Client: What strikes me first at this site is a tryptophan near the end of the target's chain, a broad, greasy surface beside an arginine. The target is bacterial methylthioribulose-1-phosphate dehydratase, an enzyme of methionine salvage, and the binder is an 81-residue minibinder.
Target sequence: MTELEKKIEDAIWVAKELFERGKATGSSANLSFKHDGCIYITGSGTCFGRLTPESFSKVDETGAWEGEKPSKELPLHKIYYEKSENIKAVIHTHSFYSVMYTFLQHSQTKDIVPDHTPYLKMKVGTIGLVPYAAPGSEELFSYFKKAVPYSDAFLLAQHGSVVGGKTIMDAFFGIEELEESCKIAWTLRGNKIL
Starting binder sequence: SEMEEKALEAILSLSDEDLDSVEKNLEERMKKHPGDGSFFSFFSDDDDSSSSSSSGAISYPEFFELVREVKEKRKEEKQQQ

This is the structural model for those sequences.
Amino acid sequence: MTELEKKIEDAIWVAKELFERGKATGSSANLSFKHDGCIYITGSGTCFGRLTPESFSKVDETGAWEGEKPSKELPLHKIYYEKSENIKAVIHTHSFYSVMYTFLQHSQTKDIVPDHTPYLKMKVGTIGLVPYAAPGSEELFSYFKKAVPYSDAFLLAQHGSVVGGKTIMDAFFGIEELEESCKIAWTLRGNKIL
Amino acid sequence: SEMEEKALEAILSLSDEDLDSVEKNLEERMKKHPGDGSFFSFFSDDDDSSSSSSSGAISYPEFFELVREVKEKRKEEKQQQ
């Protein structure tokens, strides 16, 4: 099995697990990984529960692509990859508690998810809040670009989450930890902590 | 619906202050982006969908109504105490 074939296999598995766990409904999520200077990203209109190797778009450094038409949110992935050469995979989902948490008031935007457990910080780091803009818009990409230097992963207000990693598996572990941490934070805000 | 029940459960635990924040952000979102019909959806990643709620989705107006109903019920309960 080639390195590319293994990365595709892992990406398909991750997408299926996110779909089966209710974190990536319909065709709204997208993920990508880097290989030999290209970005492999899920195609527009694809469903995480039904990915095949043919579901991916291969995007080169010029922005030219082969295969499926890339997700319209490709610019989020490209901006994230510019943050660090160590980032080799990016996952974007619209999971429930990640979105719900963005509706609350936050006094700062660079690390908005509290450390109720140590695991979010250990696996991911700080969680930035990106202001709302229409999904797929230039305004969203501009806001994201401004936020990227100041946090390790991101909640897009009233939209979803974006988590990178050194591998697709690390990005998966991170985005699941983020959703669970948002659920804990949401739940504990409504209850007095003893 | 299943998503409507999940959304209701999530907001029932909020403080009055946090519930006010959710309401305000929903109202601002609906005013600023009136074409957004779904909060969580099975539809494509094309965000200009005009479809109403399905079994796996709740609309922003529906979620806003849930928030308003919870606030009204809390107001009634405080008047009874």
The tryptophan is W186 and the arginine is R189. What meets them at the outset?

Consultant: The binder's A10 and L14 pack on W186, and its D18 forms a salt bridge with R189. Nearby, the target's F96, V99, M100 and F103 make a greasy helical patch, while its Y132 and Q158 offer polar contacts to the binder's R29. Bear in mind that the structures and the changes in binding are both a computer model's predictions; nobody has observed them in an experiment.

Client: The first mutant is F40L+D45N. Both positions are in binder loops, F40 against the target's S95, F96 and V99, and D45 near S27, S44, G45 and K72. What happens?

Consultant: Predicted binding is essentially unchanged, so the starting design remains the best design so far. L40 still packs on F96 and V99, losing only S95, and N45 makes slight contact with S27 and S28. Leucine is also greasy, which probably explains why so little shifts at position 40.

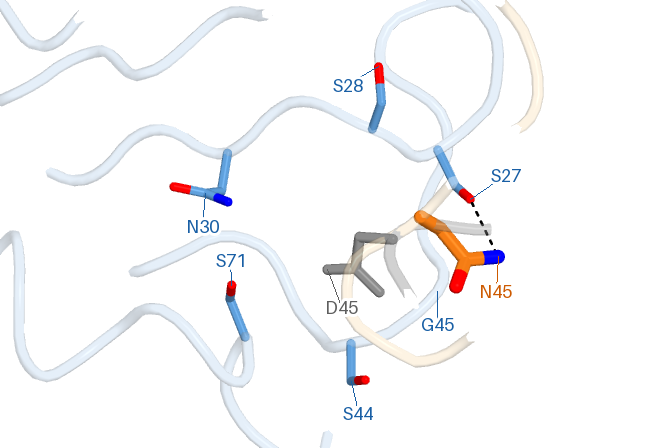
Close-up of D45N, with the old side chain in gray, the new one in orange and the target's residues, including S27, S44 and G45, in blue. Each close-up shows one of several predicted models, with close polar atoms joined by dashes; only those that persist from model to model count as bonds in the text.

Client: Next, A10Y+F40K, again on the starting design. A10 is on helix 1, touching the target's F96 and W186, and its backbone hydrogen-bonds to W186.

Consultant: This mutant is predicted to destabilize the complex severely, and the starting design stands. The model no longer settles on a reliable pose, so there are no new contacts to interpret. Tyrosine is far larger than alanine and lysine brings charge to a greasy patch; either could be responsible, and the pair can't be separated.

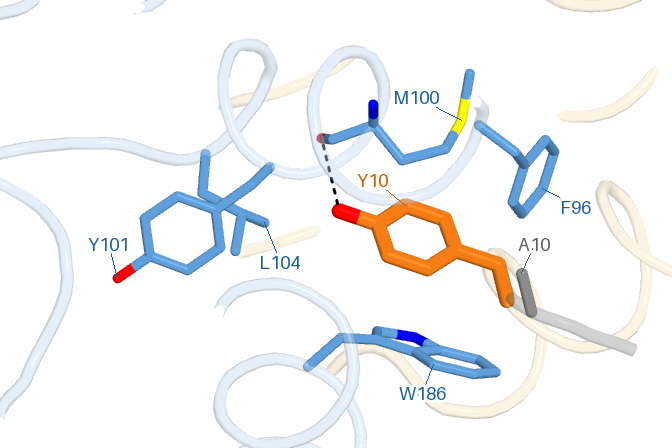
Close-up of A10Y beside the target's F96, M100, L104 and W186.

Client: What about I11T+R29D? I11 on helix 1 only grazes the target's M100 and W186, whereas R29 on helix 2 packs on Y132 and Q158 and hydrogen-bonds to Y132 and to the backbone of Q158.

Consultant: Predicted binding is much weaker, and the mutant is dropped. Again no dependable pose emerges. R29D is the likelier culprit, since it replaces a long, positive side chain with a short, negative one where the arginine had several contacts, but I11T was changed too.

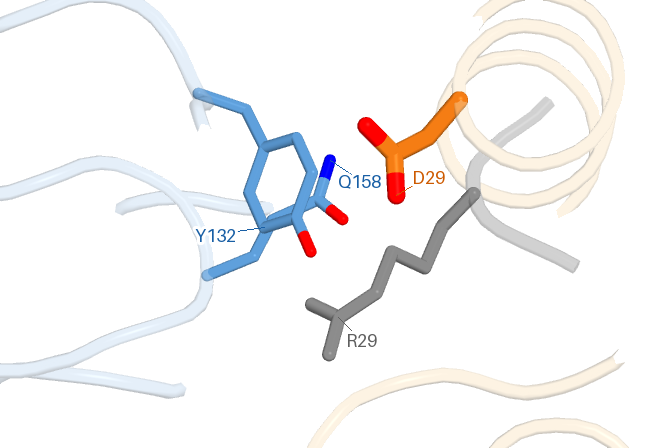
Close-up of R29D near the target's Y132 and Q158.

Client: Then D18G+S41N. D18 on helix 2 packs on the target's L104 and pairs with R189; S41, in a loop, hardly reaches T25.

Consultant: It is predicted to destabilize the complex, so the starting design is kept. G18 has no side chain to pair with R189 and only grazes L104, while N41 has no lasting contact. Binder residues S13, S15 and S21 gain hydrogen bonds, but M3 loses F96, and D36 and Y60 lose theirs. The lost charge pairing is a plausible main cause, though not an isolated one.

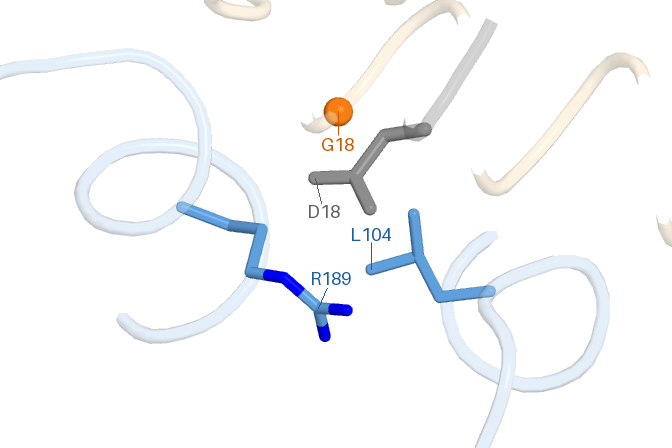
Close-up of D18G beside the target's L104 and R189.

Client: Now three together: A7V+H33Y+D45A. A7 on helix 1 grazes the target's F96, H33 packs on Y132, and D45 is still the loop residue near S27.

Consultant: Predicted binding is stronger, and this mutant becomes the best design so far. V7 now packs properly on F96, Y33 keeps H33's place on Y132, and A45 gives up D45's faint contacts. Valine's extra greasy bulk against a phenylalanine may help, but the three mutations share the credit.

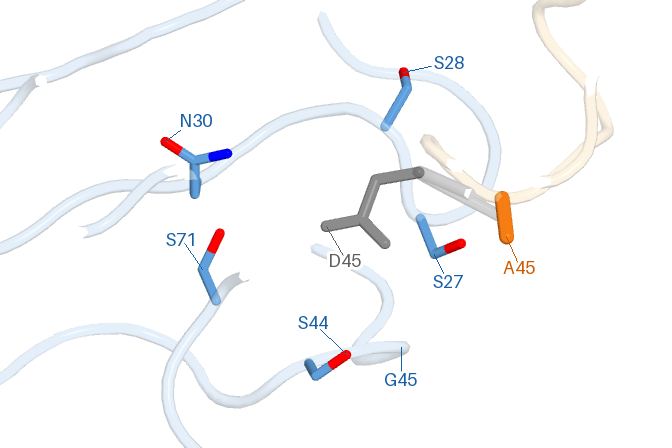
Close-up of D45A near the target's S27, S28, S44 and G45.

Client: On that new design, D46L+F63I. D46 is a loop residue close to the target's E73, which carries the same charge; F63 on helix 3 packs on M100 and F103.

Consultant: The pair is predicted to destabilize the complex, so the A7V+H33Y+D45A design stays. L46 removes the like charge but finds no partner, and I63 loses both M100 and F103. Losing that aromatic packing probably outweighs any relief at position 46.

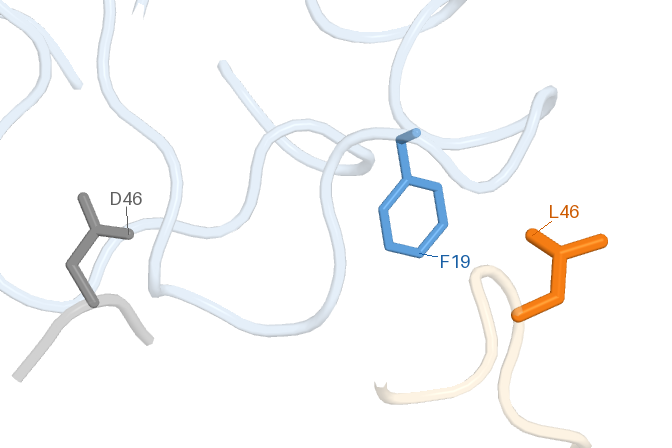
Close-up of D46L, with the old binder laid onto the new pose and the target's F19 drawn.

Client: And S13I+F39Q? S13 on helix 1 skims the target's W186, G190 and N191, while F39 in a loop packs on V99, M100 and F103.

Consultant: This one is predicted to stabilize the complex, and it is carried forward. I13 packs on W186 and G190, whereas Q39 lets go of all three of its partners. Y33 gains a hydrogen bond to the target's E139, and R29 loses one to Q158. Greasy contact with the tryptophan is the likeliest benefit, though the pair was tested only together.

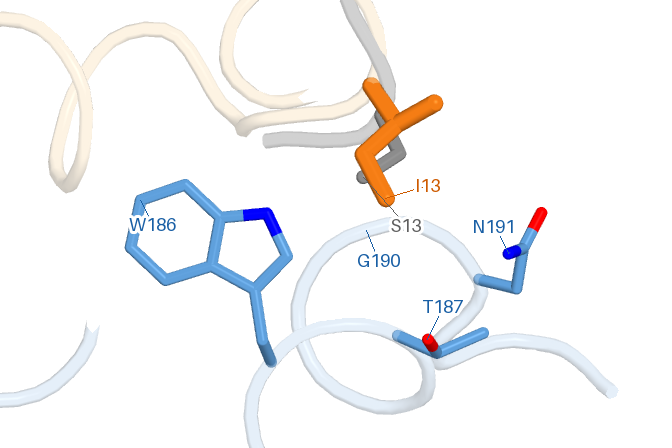
Close-up of S13I beside the target's W186, T187, G190 and N191.

Client: With I13 in place, the next mutant is K6W+I13K. K6 is also on helix 1, packing on the target's F96.

Consultant: Predicted binding is weaker, and I13 is retained. W6 still packs on F96, much as K6 did, but K13 loses W186 and merely brushes G190. R29 regains its hydrogen bond to Q158, evidently without making up the difference. A charged lysine seems a poorer match for W186 than isoleucine.

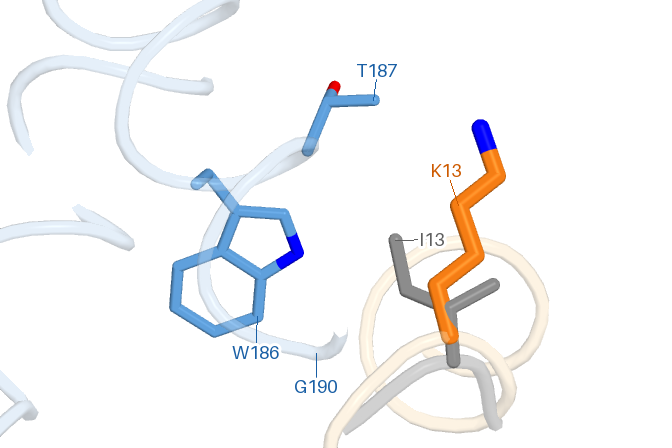
Close-up of I13K near the target's W186, T187 and G190.

Client: What of V7A+L14M? V7 packs on the target's F96, and L14, in the loop after helix 1, packs on L104 and W186.

Consultant: The complex is predicted to be heavily destabilized, and the design with V7 and L14 stays. With no trustworthy pose, the contacts can't say why. V7A does trim greasy bulk beside F96, but L14M swaps one greasy residue for another, so the size of the drop remains unexplained.

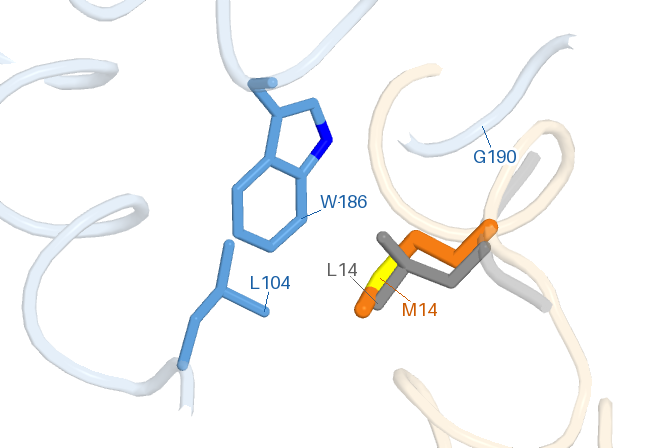
Close-up of L14M beside the target's L104, W186 and G190.

Client: L14 changes again in M3K+L14V. M3, near the start of helix 1, also packs on the target's F96.

Consultant: It is predicted to bind less strongly, so the best design so far doesn't change. K3 loses F96, and the shorter V14 holds W186 but not L104. Y33 also loses its bond to E139, while R29 regains one to Q158. Less greasy contact at both positions fits the result, without showing which matters more.

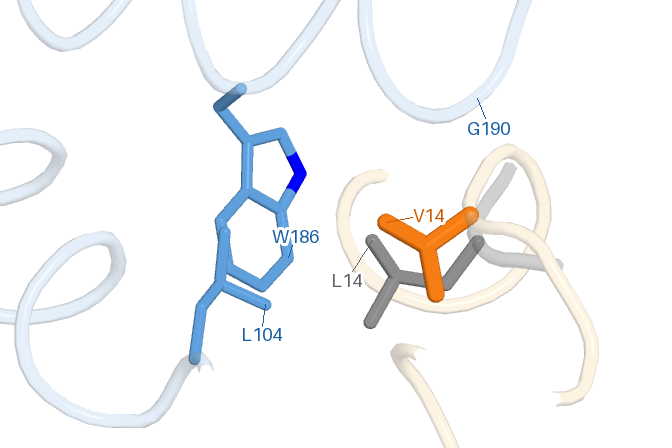
Close-up of L14V near the target's L104, W186 and G190.

Client: Next is K32F+Y33F. K32 on helix 2 barely meets the target's E139 and Y143; Y33 packs on Y132 and hydrogen-bonds to E139.

Consultant: The model sees no real difference, and the existing design is kept. Neither new phenylalanine holds a lasting contact, and F33 has no hydroxyl with which to bond E139. Meanwhile the binder's F42 picks up F103 and its F43 picks up F96 and V99, as F40 loses V99 and F103. Those gains may offset the losses.

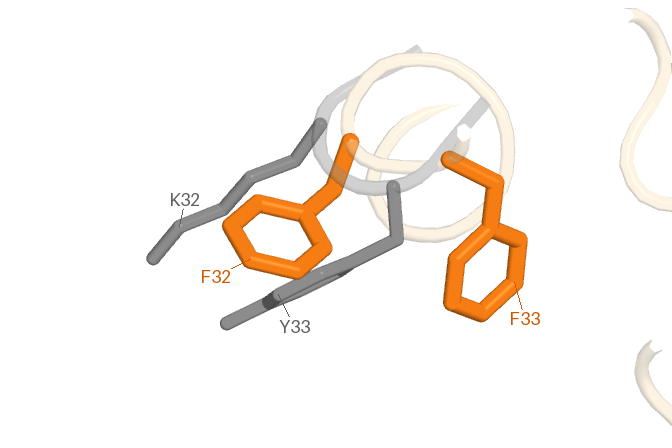
Close-up of Y33F and K32F, with the old binder laid onto the new pose and no target residue close enough to be drawn.

Client: Then F42I+Y60I. F42, in a loop, packs on the target's H94, S95, F96 and V99; Y60 on helix 3 packs on F103 and hydrogen-bonds to the backbone of Q158.

Consultant: Predicted binding is stronger, making this the best design so far. I42 moves to F103, and I60 only grazes that residue and loses the hydrogen bond. R29 gains one to Q158, F43 takes up F96 and V99, and F40 drops its contacts with V99 and F103. F43 covering the patch may be what helps, but neither mutation can be credited alone.

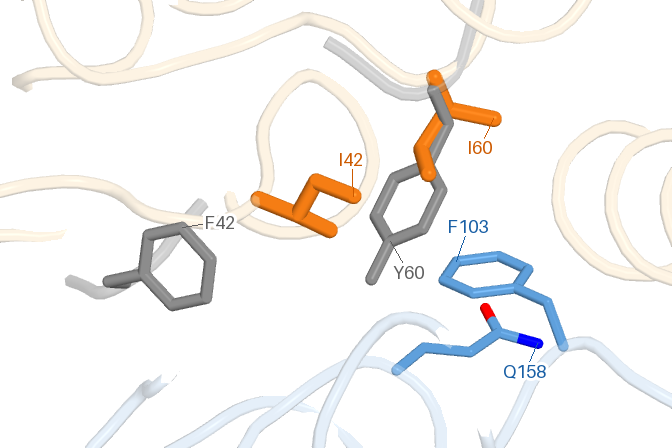
Close-up of F42I and Y60I near the target's F103 and Q158, with the old binder laid onto the new pose.

Client: On that design, L26A+F40M+K78R. L26 on helix 2 packs on the target's F103, while F40 and K78 now touch nothing steadily.

Consultant: Predicted binding holds level, and nothing is carried forward. A26 only grazes F103, M40 packs on P135, and R78 stays out of contact. R29, Y33 and D36 adjust their hydrogen bonds around Y132 and Q158, and D47 loses one to S27. The smaller alanine surrenders contact, perhaps balanced by these shifts.

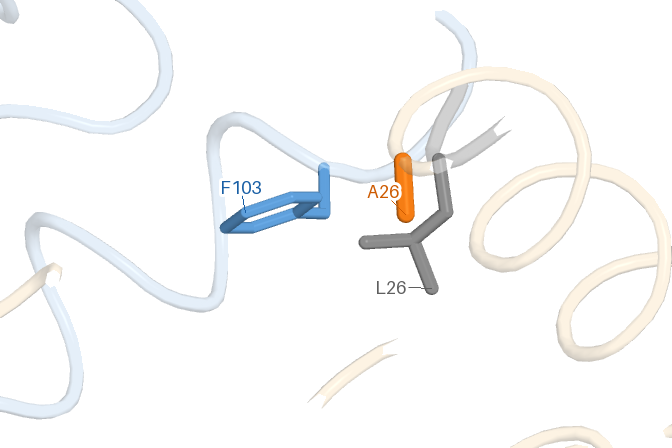
Close-up of L26A beside the target's F103.

Client: L12R+F40M is next, with L12 on helix 1 away from the target.

Consultant: It comes out on a par with the best design so far, which remains in place. Neither new side chain has a steady contact, consistent with a small effect. D47 loses its hydrogen bonds to S27 and G45, yet the prediction hardly responds.

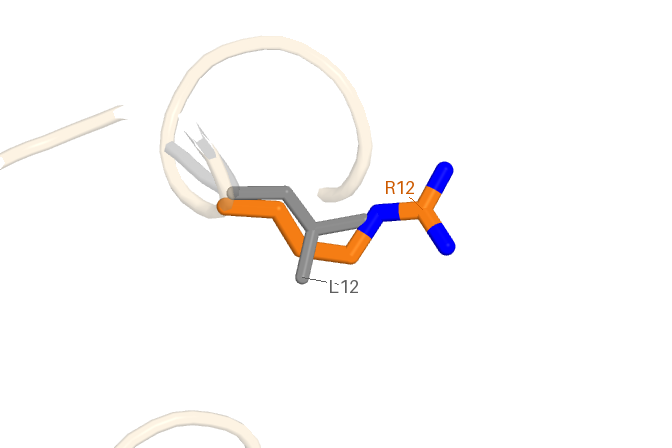
Close-up of L12R, with no target residue close enough to be drawn.

Client: Now A10W+D18Q, which alters both the alanine at W186 and the acid at R189.

Consultant: The complex is predicted to be strongly destabilized, so A10 and D18 stay. W10 actually touches more, adding the target's Y97, K183 and T187, and its backbone bond to W186 survives. Q18 hydrogen-bonds to R189's backbone but, being uncharged, can't form the salt bridge. N25 loses F103, and D47 loses both its bonds. The lost charge pairing may contribute; the contacts alone don't account for so large a fall.

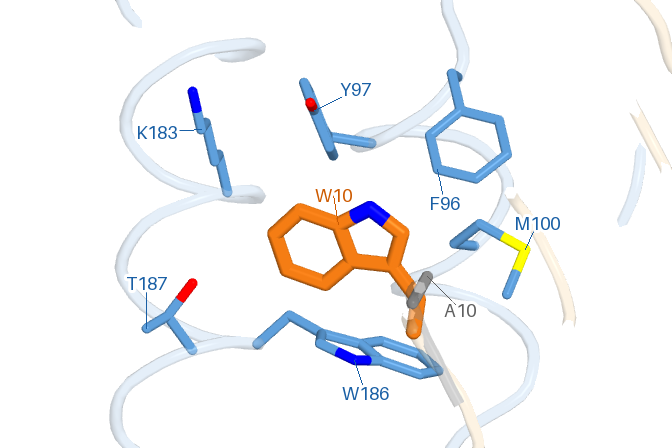
Close-up of A10W near the target's F96, Y97, K183, W186 and T187.

Client: What does I11L+S21A+F40M do? S21 on helix 2 packs on the target's Q105.

Consultant: There is no meaningful predicted change, and the best design so far stands. L11 grazes M100 and W186 just as I11 did, A21 still packs on Q105, and M40 touches nothing steadily. Such similar contacts fit a flat result.

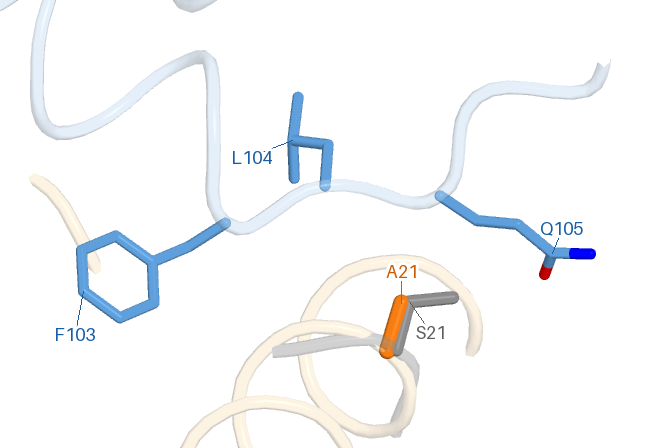
Close-up of S21A beside the target's F103, L104 and Q105.

Client: And L26A+F40M, without K78R this time?

Consultant: Predicted binding is again about equal, so L26 and F40 are kept. A26 grazes F103 and M40 grazes P135. R29 and Y33 gain hydrogen bonds to the target's backbone, while D47 loses one. The agreement with the triple mutant suggests K78R had little influence there.

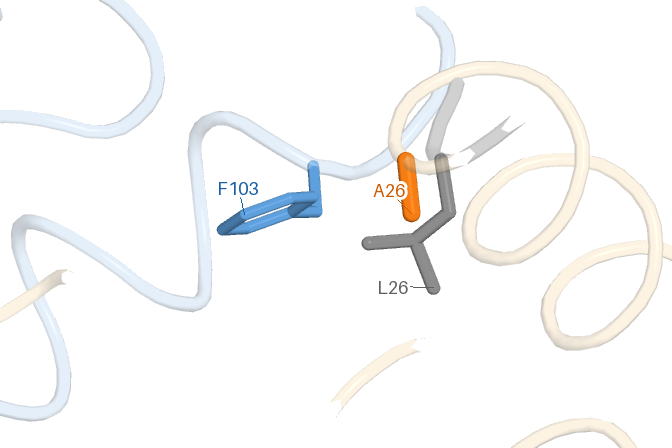
Close-up of L26A near the target's F103.

Client: Lastly, S41A+G56N, both in binder loops and neither in steady contact with the target?

Consultant: The prediction barely moves, and the design is left as it was. Neither replacement gains a partner, which fits the lack of effect.

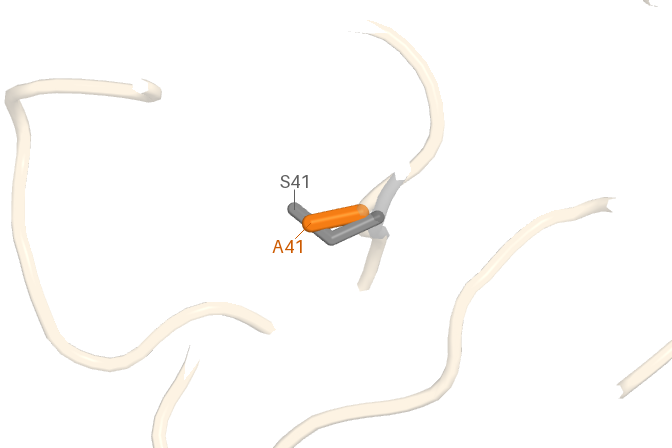
Close-up of S41A, with no target residue close enough to be drawn.

Client: So which design finishes as the overall best?

Consultant: The F42I+Y60I mutant, which also carries A7V, H33Y, D45A, S13I and F39Q. Its predicted binding is far stronger than the starting design's, with a confidently modelled interface.
Final binder sequence: SEMEEKVLEAILILSDEDLDSVEKNLEERMKKYPGDGSQFSIFSADDDSSSSSSSGAISIPEFFELVREVKEKRKEEKQQQ

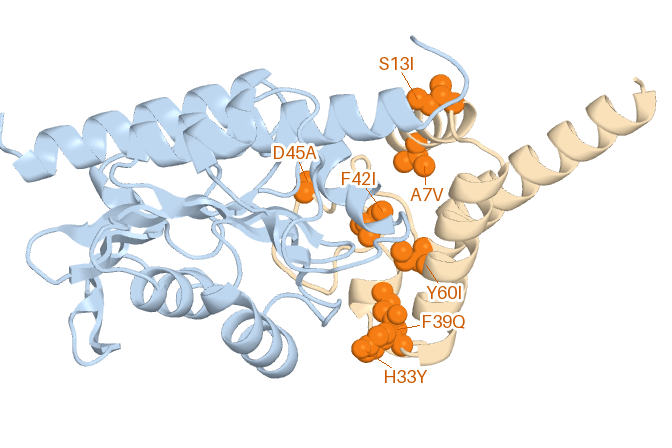
The whole final complex, with the target in pale blue, the binder in pale orange and the side chains that differ from the start as orange spheres.

Client: What, then, does this target want from a binder?

Consultant: The predictions favor greasy side chains along helix 1: M3 and V7 for the target's F96, I13 for W186, and L14 for both W186 and L104. Position 10 favors a small residue, since both mutants with a bulky aromatic there fare far worse, though each had a second mutation. Position 18 favors an acid to pair with R189; glycine and glutamine both appear in weaker mutants, again in company.

Around F103, the final design uses V22, N25, L26, I42 and F63, with F43 covering F96, V99 and M100. L26 can shrink to alanine at little predicted cost, but F63I appears in a weaker pair. R29 suits Y132 and Q158 through its length, charge and hydrogen bonds. Y33 packs on Y132 too, yet phenylalanine there, alongside K32F, is predicted to do about as well.

What to avoid, as far as these paired tests can show, is lysine at 3 or 13, an acid at 29, and losing the charge at 18. Positions 12, 41, 56 and 78 lie outside the steady contacts, and the changes tried there in the final design make little predicted difference. More contact isn't a reliable guide by itself: W10 touches more of the target and is still predicted to bind far more weakly.